Mutational study of a nanobody designed against a RelE/ParE family toxin

The target was a RelE/ParE family toxin of a type II toxin-antitoxin system from Cytophagales, possibly a single domain of the protein. The site comprised a helical surface and an adjoining strand near the N-terminus. All structures were computed, and every binding outcome was predicted from those models rather than measured.

Target sequence: MTDIYFSQEAEQQLEEIVNYLSENWSEQVKINFLALLADKLQLIVQMPEMYRRSEKREGLRECVLNRQTVLYYKTTPDSIEVVALLSARRGPDE

Starting nanobody sequence: QVQLQESGGGLVQAGGSLRLSCAASGSIYLIAQVGWYRQAPGKQREFVAISLGVFTDYAGSVKGRFTISRDNAKNTVYLQMNSLEPEDTAVYYCNVYFNGIDYWGQGTQVTVSA

Residues were numbered sequentially along each chain, not by an antibody scheme. All mutations were in the nanobody, and each variant was compared with its parent, the best design up to that point.

Gln33Leu, in CDR1, improved predicted binding. Glutamine had contacted target Leu34 and hydrogen-bonded to the backbone of Ala35. Leucine gave up that bond and lay against both residues, while nanobody Tyr37, Phe47 and Ile50 gained contacts with target Lys30 or Ile31. A nonpolar side chain probably suited this hydrophobic stretch of helix better. The variant became the parent.

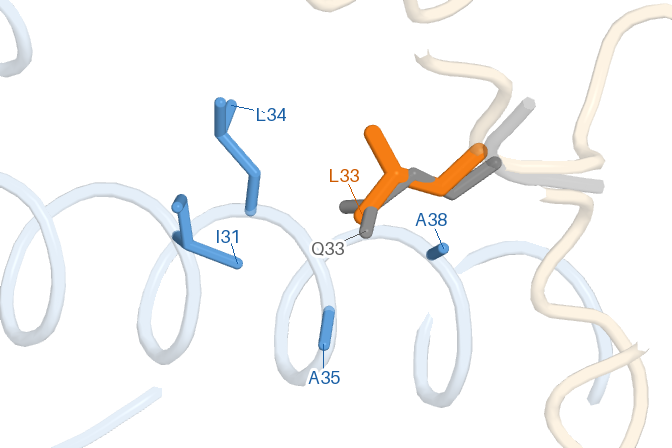
Gln33Leu beside target Ile31, Leu34, Ala35 and Ala38, with the old side chain gray, the new one orange and target residues blue. In every panel, a dashed line is a polar contact in that particular model; the text counts only contacts that most of the models share.

With Asp57His, in CDR2, computed binding went down. Aspartate had formed a salt bridge with target Lys30, although it also sat near the like charge of Glu27. Histidine touched target Val18 and Lys30 without that bridge, and nanobody Ile50 and Phe55 each lost a hydrophobic contact. The bulkier ring may have unsettled its neighbors, and the mutation was dropped.

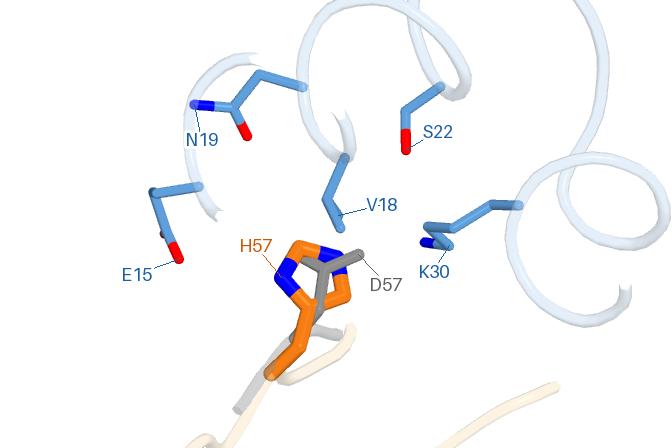
Asp57His with target Val18, Ser22 and Lys30.

Phe98Lys, in CDR3, left predicted binding unchanged. Phenylalanine had rested against target Gln42, whereas lysine found no lasting partner, and the backbone hydrogen bond from nanobody Asn99 to Gln42 disappeared. Neither interaction seemed essential. The parent was retained.

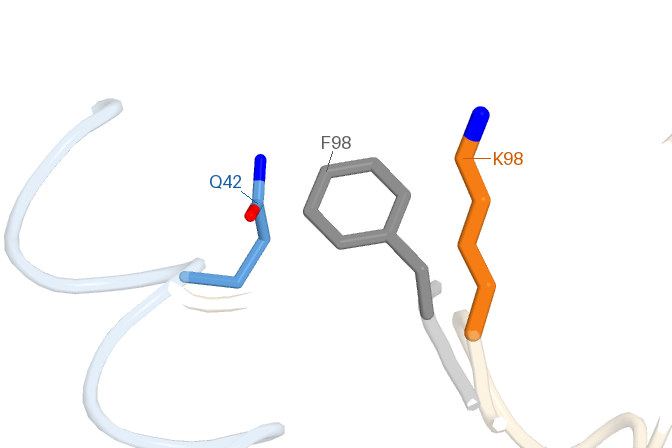
Phe98Lys with target Gln42.

Combining Ile31Trp in CDR1, Tyr58Leu in CDR2 and Phe98Arg made no appreciable difference to computed binding. Isoleucine had contacted target Ile4, Leu41 and Gln42. Tryptophan exchanged Gln42 for Phe6 and hydrogen-bonded to the Ile4 backbone. Leu58 lost the tyrosine's faint contact with target Lys30, Arg98 only grazed Gln42, and the Asn99 backbone bond was again absent. Gains and losses may have canceled, and none of the mutations was kept.

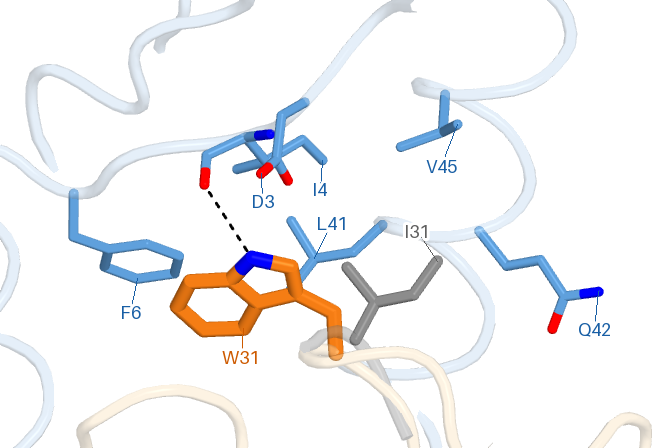
Ile31Trp with target Ile4, Phe6, Leu41 and Gln42.

Predicted binding was unchanged by Ile31Phe. Like tryptophan, phenylalanine lay against target Ile4, Phe6 and Leu41, at the expense of its Gln42 contact and the Asn99 backbone bond. The position evidently had room for an aromatic ring but drew no net benefit from one, so the parent stayed.

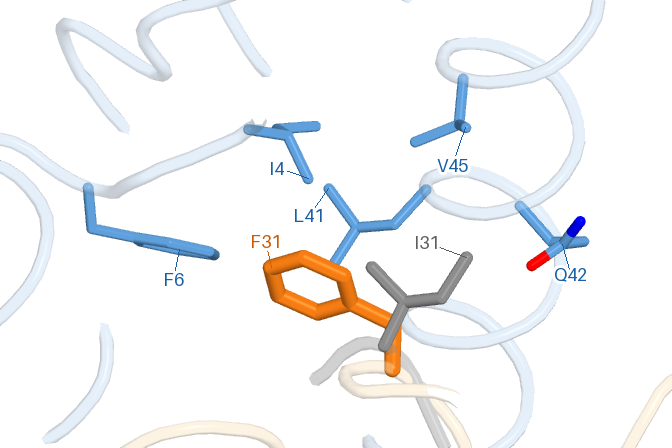
Ile31Phe with target Ile4, Phe6, Leu41 and Gln42.

Tyr97Pro, in CDR3, sharply reduced predicted binding. Tyrosine had covered target Ala35 and Asp39 and hydrogen-bonded to the latter, while proline reached only Ala35. Nanobody Tyr37, Phe47 and Ile50 also lost contacts with target Lys30 or Ile31. Removing the ring and hydroxyl, perhaps compounded by proline's backbone constraints, appeared to loosen the wider interface. The variant was discarded.

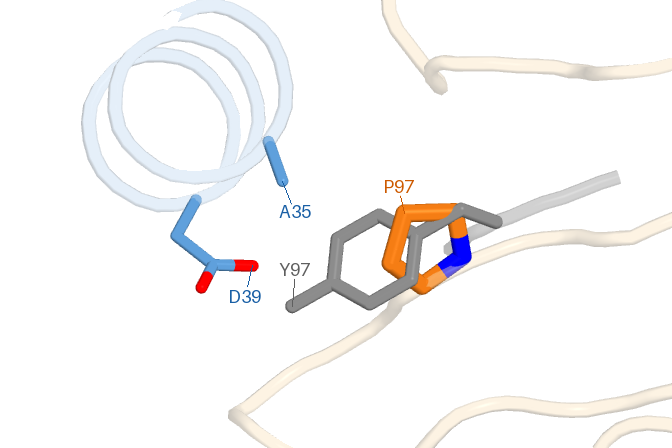
Tyr97Pro with target Ala35 and Asp39.

When Leu30His in CDR1 was combined with Tyr97Val and Phe98Arg, computed binding went down. Histidine made closer contact with target Ile4 than leucine had and hydrogen-bonded to its backbone, and the nanobody Gly100 backbone gained a bond to target Asp39. However, Val97 lacked the tyrosine's bond to Asp39, both it and Arg98 only brushed the helix, and nanobody Ile50, Phe55 and Asp57 each lost a contact. Given the proline result, losing Tyr97 was a plausible cause, though it was not isolated here. The set was dropped.

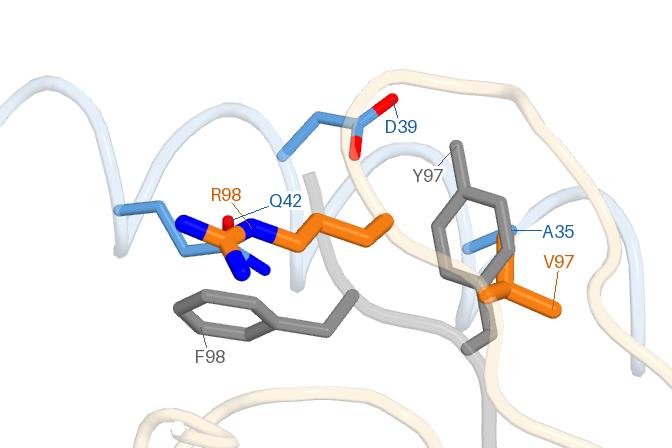
Tyr97Val and Phe98Arg with target Ala35, Asp39 and Gln42.

Ile31Thr raised computed binding. Threonine no longer reached target Ile4, but it kept the contacts with Leu41 and Gln42 and added a hydrogen bond to Gln42, while the Asn99 backbone bond to that residue was lost. A small, branched side chain with a hydroxyl may have matched this partly polar spot better than the wholly nonpolar ones. This variant became the parent.

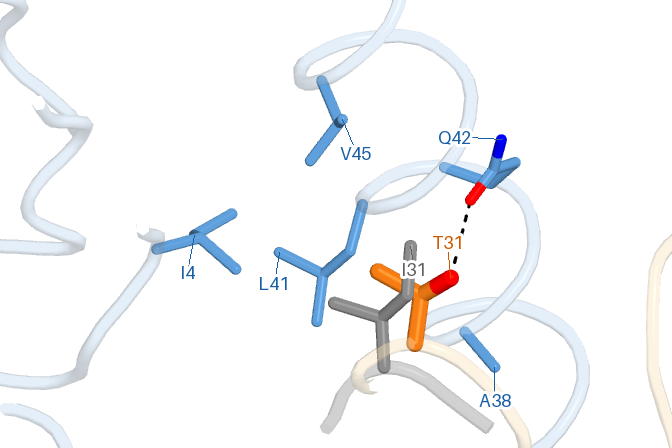
Ile31Thr with target Ile4, Leu41 and Gln42.

After Tyr58Glu, predicted binding stayed about the same. Tyrosine had only skimmed target Lys30, and glutamate formed no persistent contact despite its complementary charge. The side chain seemed peripheral, and the mutation was not adopted.

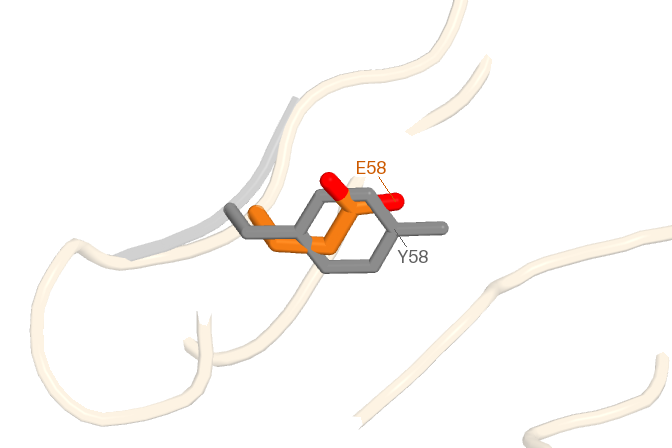
Tyr58Glu, with no target residue near enough to be drawn.

Predicted binding was improved by Gly53Val, in CDR2. Glycine had made no consistent contact, whereas valine lay against Phe6 of the target strand. The added side chain probably buried hydrophobic surface that had gone unused. It was carried into the new parent.

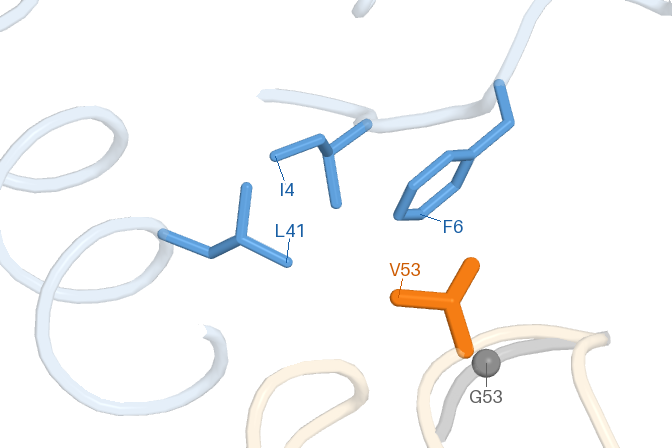
Gly53Val with target Ile4, Phe6 and Leu41.

Asn99Asp, in CDR3, did not shift computed binding. Asparagine had been in marginal contact with target Asp39 and Gln42, and aspartate with Asp39 alone. The side chain was presumably too loosely engaged for the like charges to matter. Asparagine was retained.

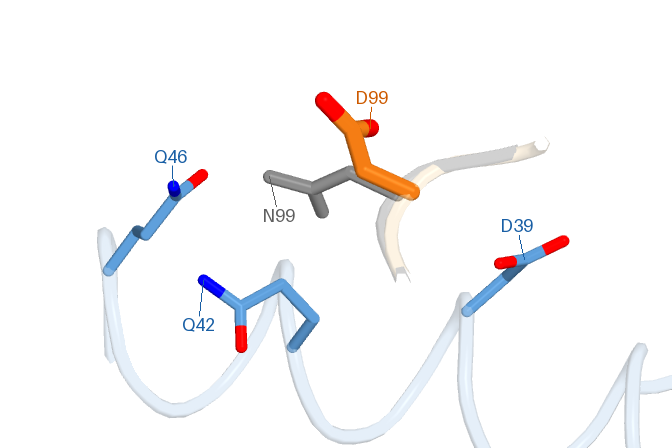
Asn99Asp with target Asp39, Gln42 and Gln46.

With Val54Gln and Asp57Ser in CDR2 and Gly100Lys in CDR3, computed binding went up. Where valine had only grazed target Glu11, glutamine contacted Phe6 and Glu11, hydrogen-bonding to the backbone of the first and the side chain of the second. Serine replaced the salt bridge to target Lys30 with a hydrogen bond and removed a negative charge from the vicinity of Glu27. Lys100 formed a salt bridge with target Asp39, which glycine had scarcely approached.

Nanobody Phe55 also reached target Phe6, while Thr31 gained contact with Ile4 and now bonded to Gln42 through its backbone instead of its hydroxyl. Better polar complementarity was a likely explanation, but no single mutation could be credited. All three entered the parent.

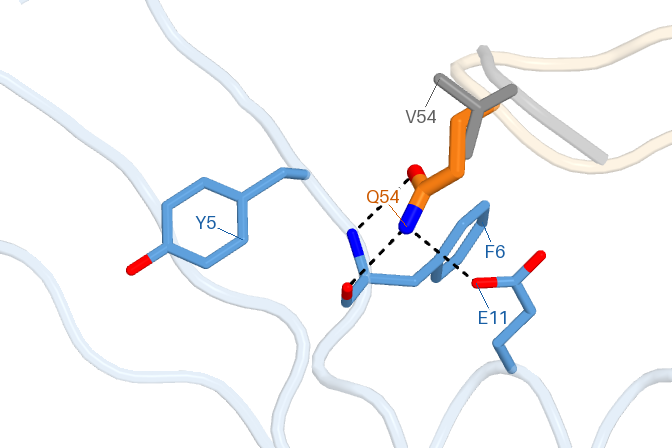
Val54Gln with target Tyr5, Phe6 and Glu11.

Phe98Tyr was neutral for predicted binding. Both rings rested against target Gln42, and the added hydroxyl formed no bond to the target. Phenylalanine was kept.

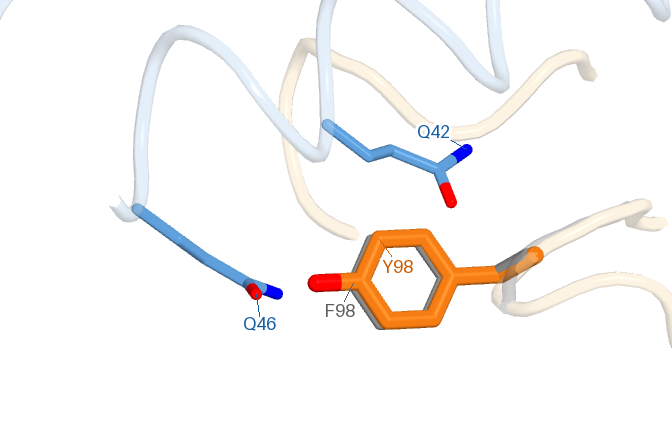
Phe98Tyr with target Gln42 and Gln46.

Together, Leu30Ile, Val53Ile and Phe98Glu left computed binding level with the parent. Ile30 preserved the contact with target Ile4, and Ile53 those with Ile4 and Phe6, as might be expected of conservative exchanges. Glu98 disengaged from target Gln42, and the backbone bonds to it from Thr31 and Asn99 were lost. New contacts from nanobody Tyr29 to Gln42 and Leu52 to Phe6 may have compensated. The parent was not replaced.

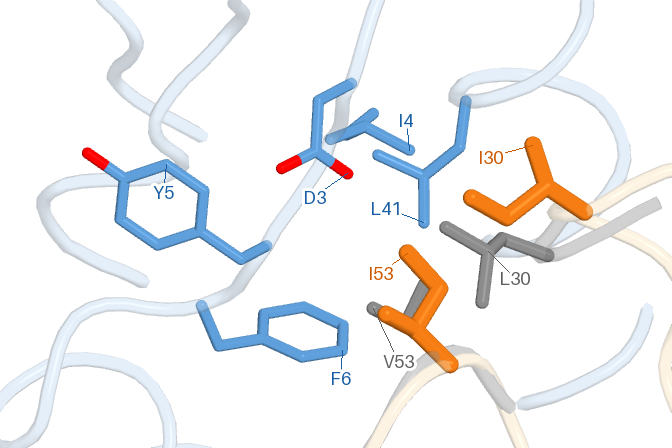
Val53Ile and Leu30Ile with target Ile4, Phe6 and Leu41.

Predicted binding was reduced when Thr31Ile was joined by Ile50Met and Phe55Ile, both in CDR2. Nanobody Ile31 kept the threonine's contacts and added target Val45, though Leu30 lost touch with Ile4. Met50 covered target Ile31 and Leu34 as before. Phe55 had spanned target Phe6, Leu14, Glu15, Val18 and Leu34, whereas isoleucine reached only Glu11, Leu14 and Glu15. Both the shrunken hydrophobic contact and the reversal of the earlier threonine gain could have contributed. The set was discarded.

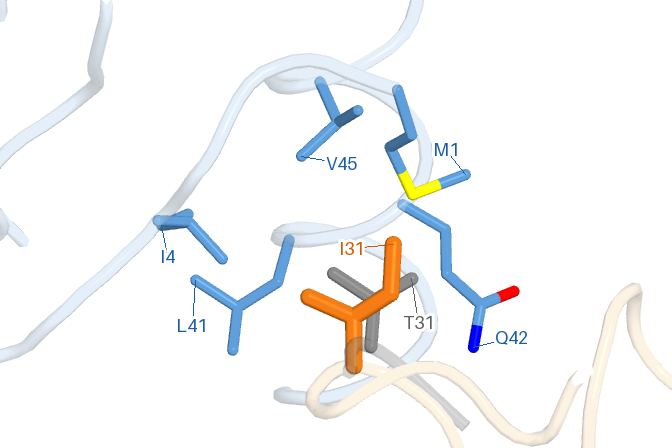
Thr31Ile with target Ile4, Leu41, Gln42 and Val45.

A variant carrying Leu30Ile, Ile50Val and Ser57Ala showed essentially unchanged predicted binding. Ile30 still touched target Ile4, Val50 kept target Ile31 but lost Leu34, and Ala57 gave up the hydrogen bond to Lys30, only brushing Val18. Nanobody Thr31 returned to a side-chain bond with Gln42 and lost Ile4, and Tyr37 lost target Ile31. The contacts did not explain why these losses were tolerated. None of the mutations was adopted.

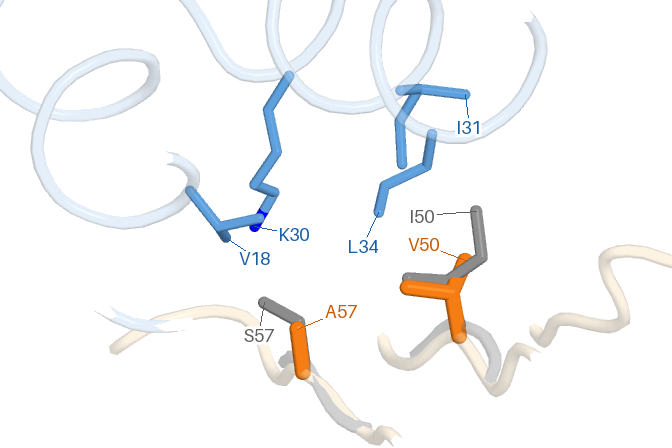
Ile50Val and Ser57Ala with target Val18, Lys30, Ile31 and Leu34.

Computed binding held steady with Thr56Arg, in CDR2. Both side chains made only glancing contact with target Glu15, and arginine formed no salt bridge. The parent was retained.

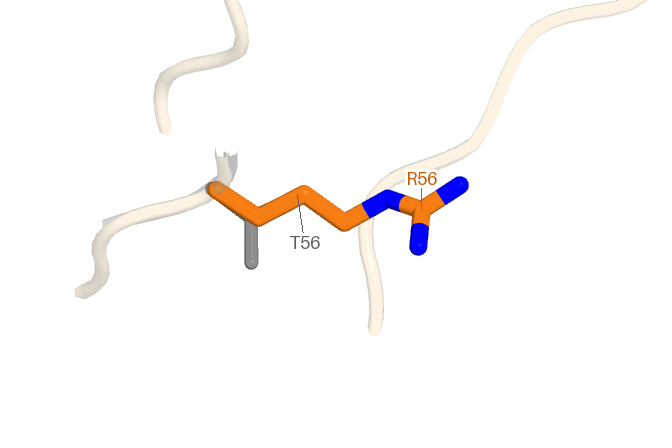
Thr56Arg, with no target residue close enough to be shown.

The best design carried Ile31Thr, Gln33Leu, Gly53Val, Val54Gln, Asp57Ser and Gly100Lys. Its predicted binding was far better than that of the starting nanobody, and its interface was modeled with confidence.

Final nanobody sequence: QVQLQESGGGLVQAGGSLRLSCAASGSIYLTALVGWYRQAPGKQREFVAISLVQFTSYAGSVKGRFTISRDNAKNTVYLQMNSLEPEDTAVYYCNVYFNKIDYWGQGTQVTVSA

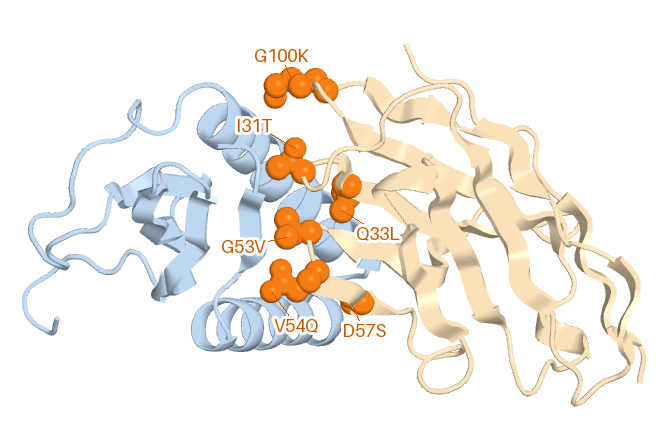
The final complex, with the target pale blue, the nanobody pale orange and side chains that differ from the start as orange spheres.

Overall, the predictions favored hydrophobic coverage of the target's helices and strand, bordered by matched polar groups. Single mutations supported nanobody Leu33 against target Leu34 and Ala35, a small aliphatic residue at 53 against Phe6, threonine at 31 beside Leu41 and Gln42, and Tyr97 bonded to Asp39. Nanobody Phe47, Ile50, Leu52 and Phe55 supplied much of the remaining modeled nonpolar contact. Gln54 facing target Glu11, Ser57 facing Lys30 and Lys100 facing Asp39 were favored as a group, although the serine's hydrogen bond appeared dispensable.

The predictions disfavored proline at nanobody position 97, histidine at 57, and the combinations that replaced Tyr97 or Phe55 with smaller aliphatic residues. Aromatic bulk at 31 brought no computed gain, nor did added charges at 56, 58, 98 or 99, none of which paired with a target charge.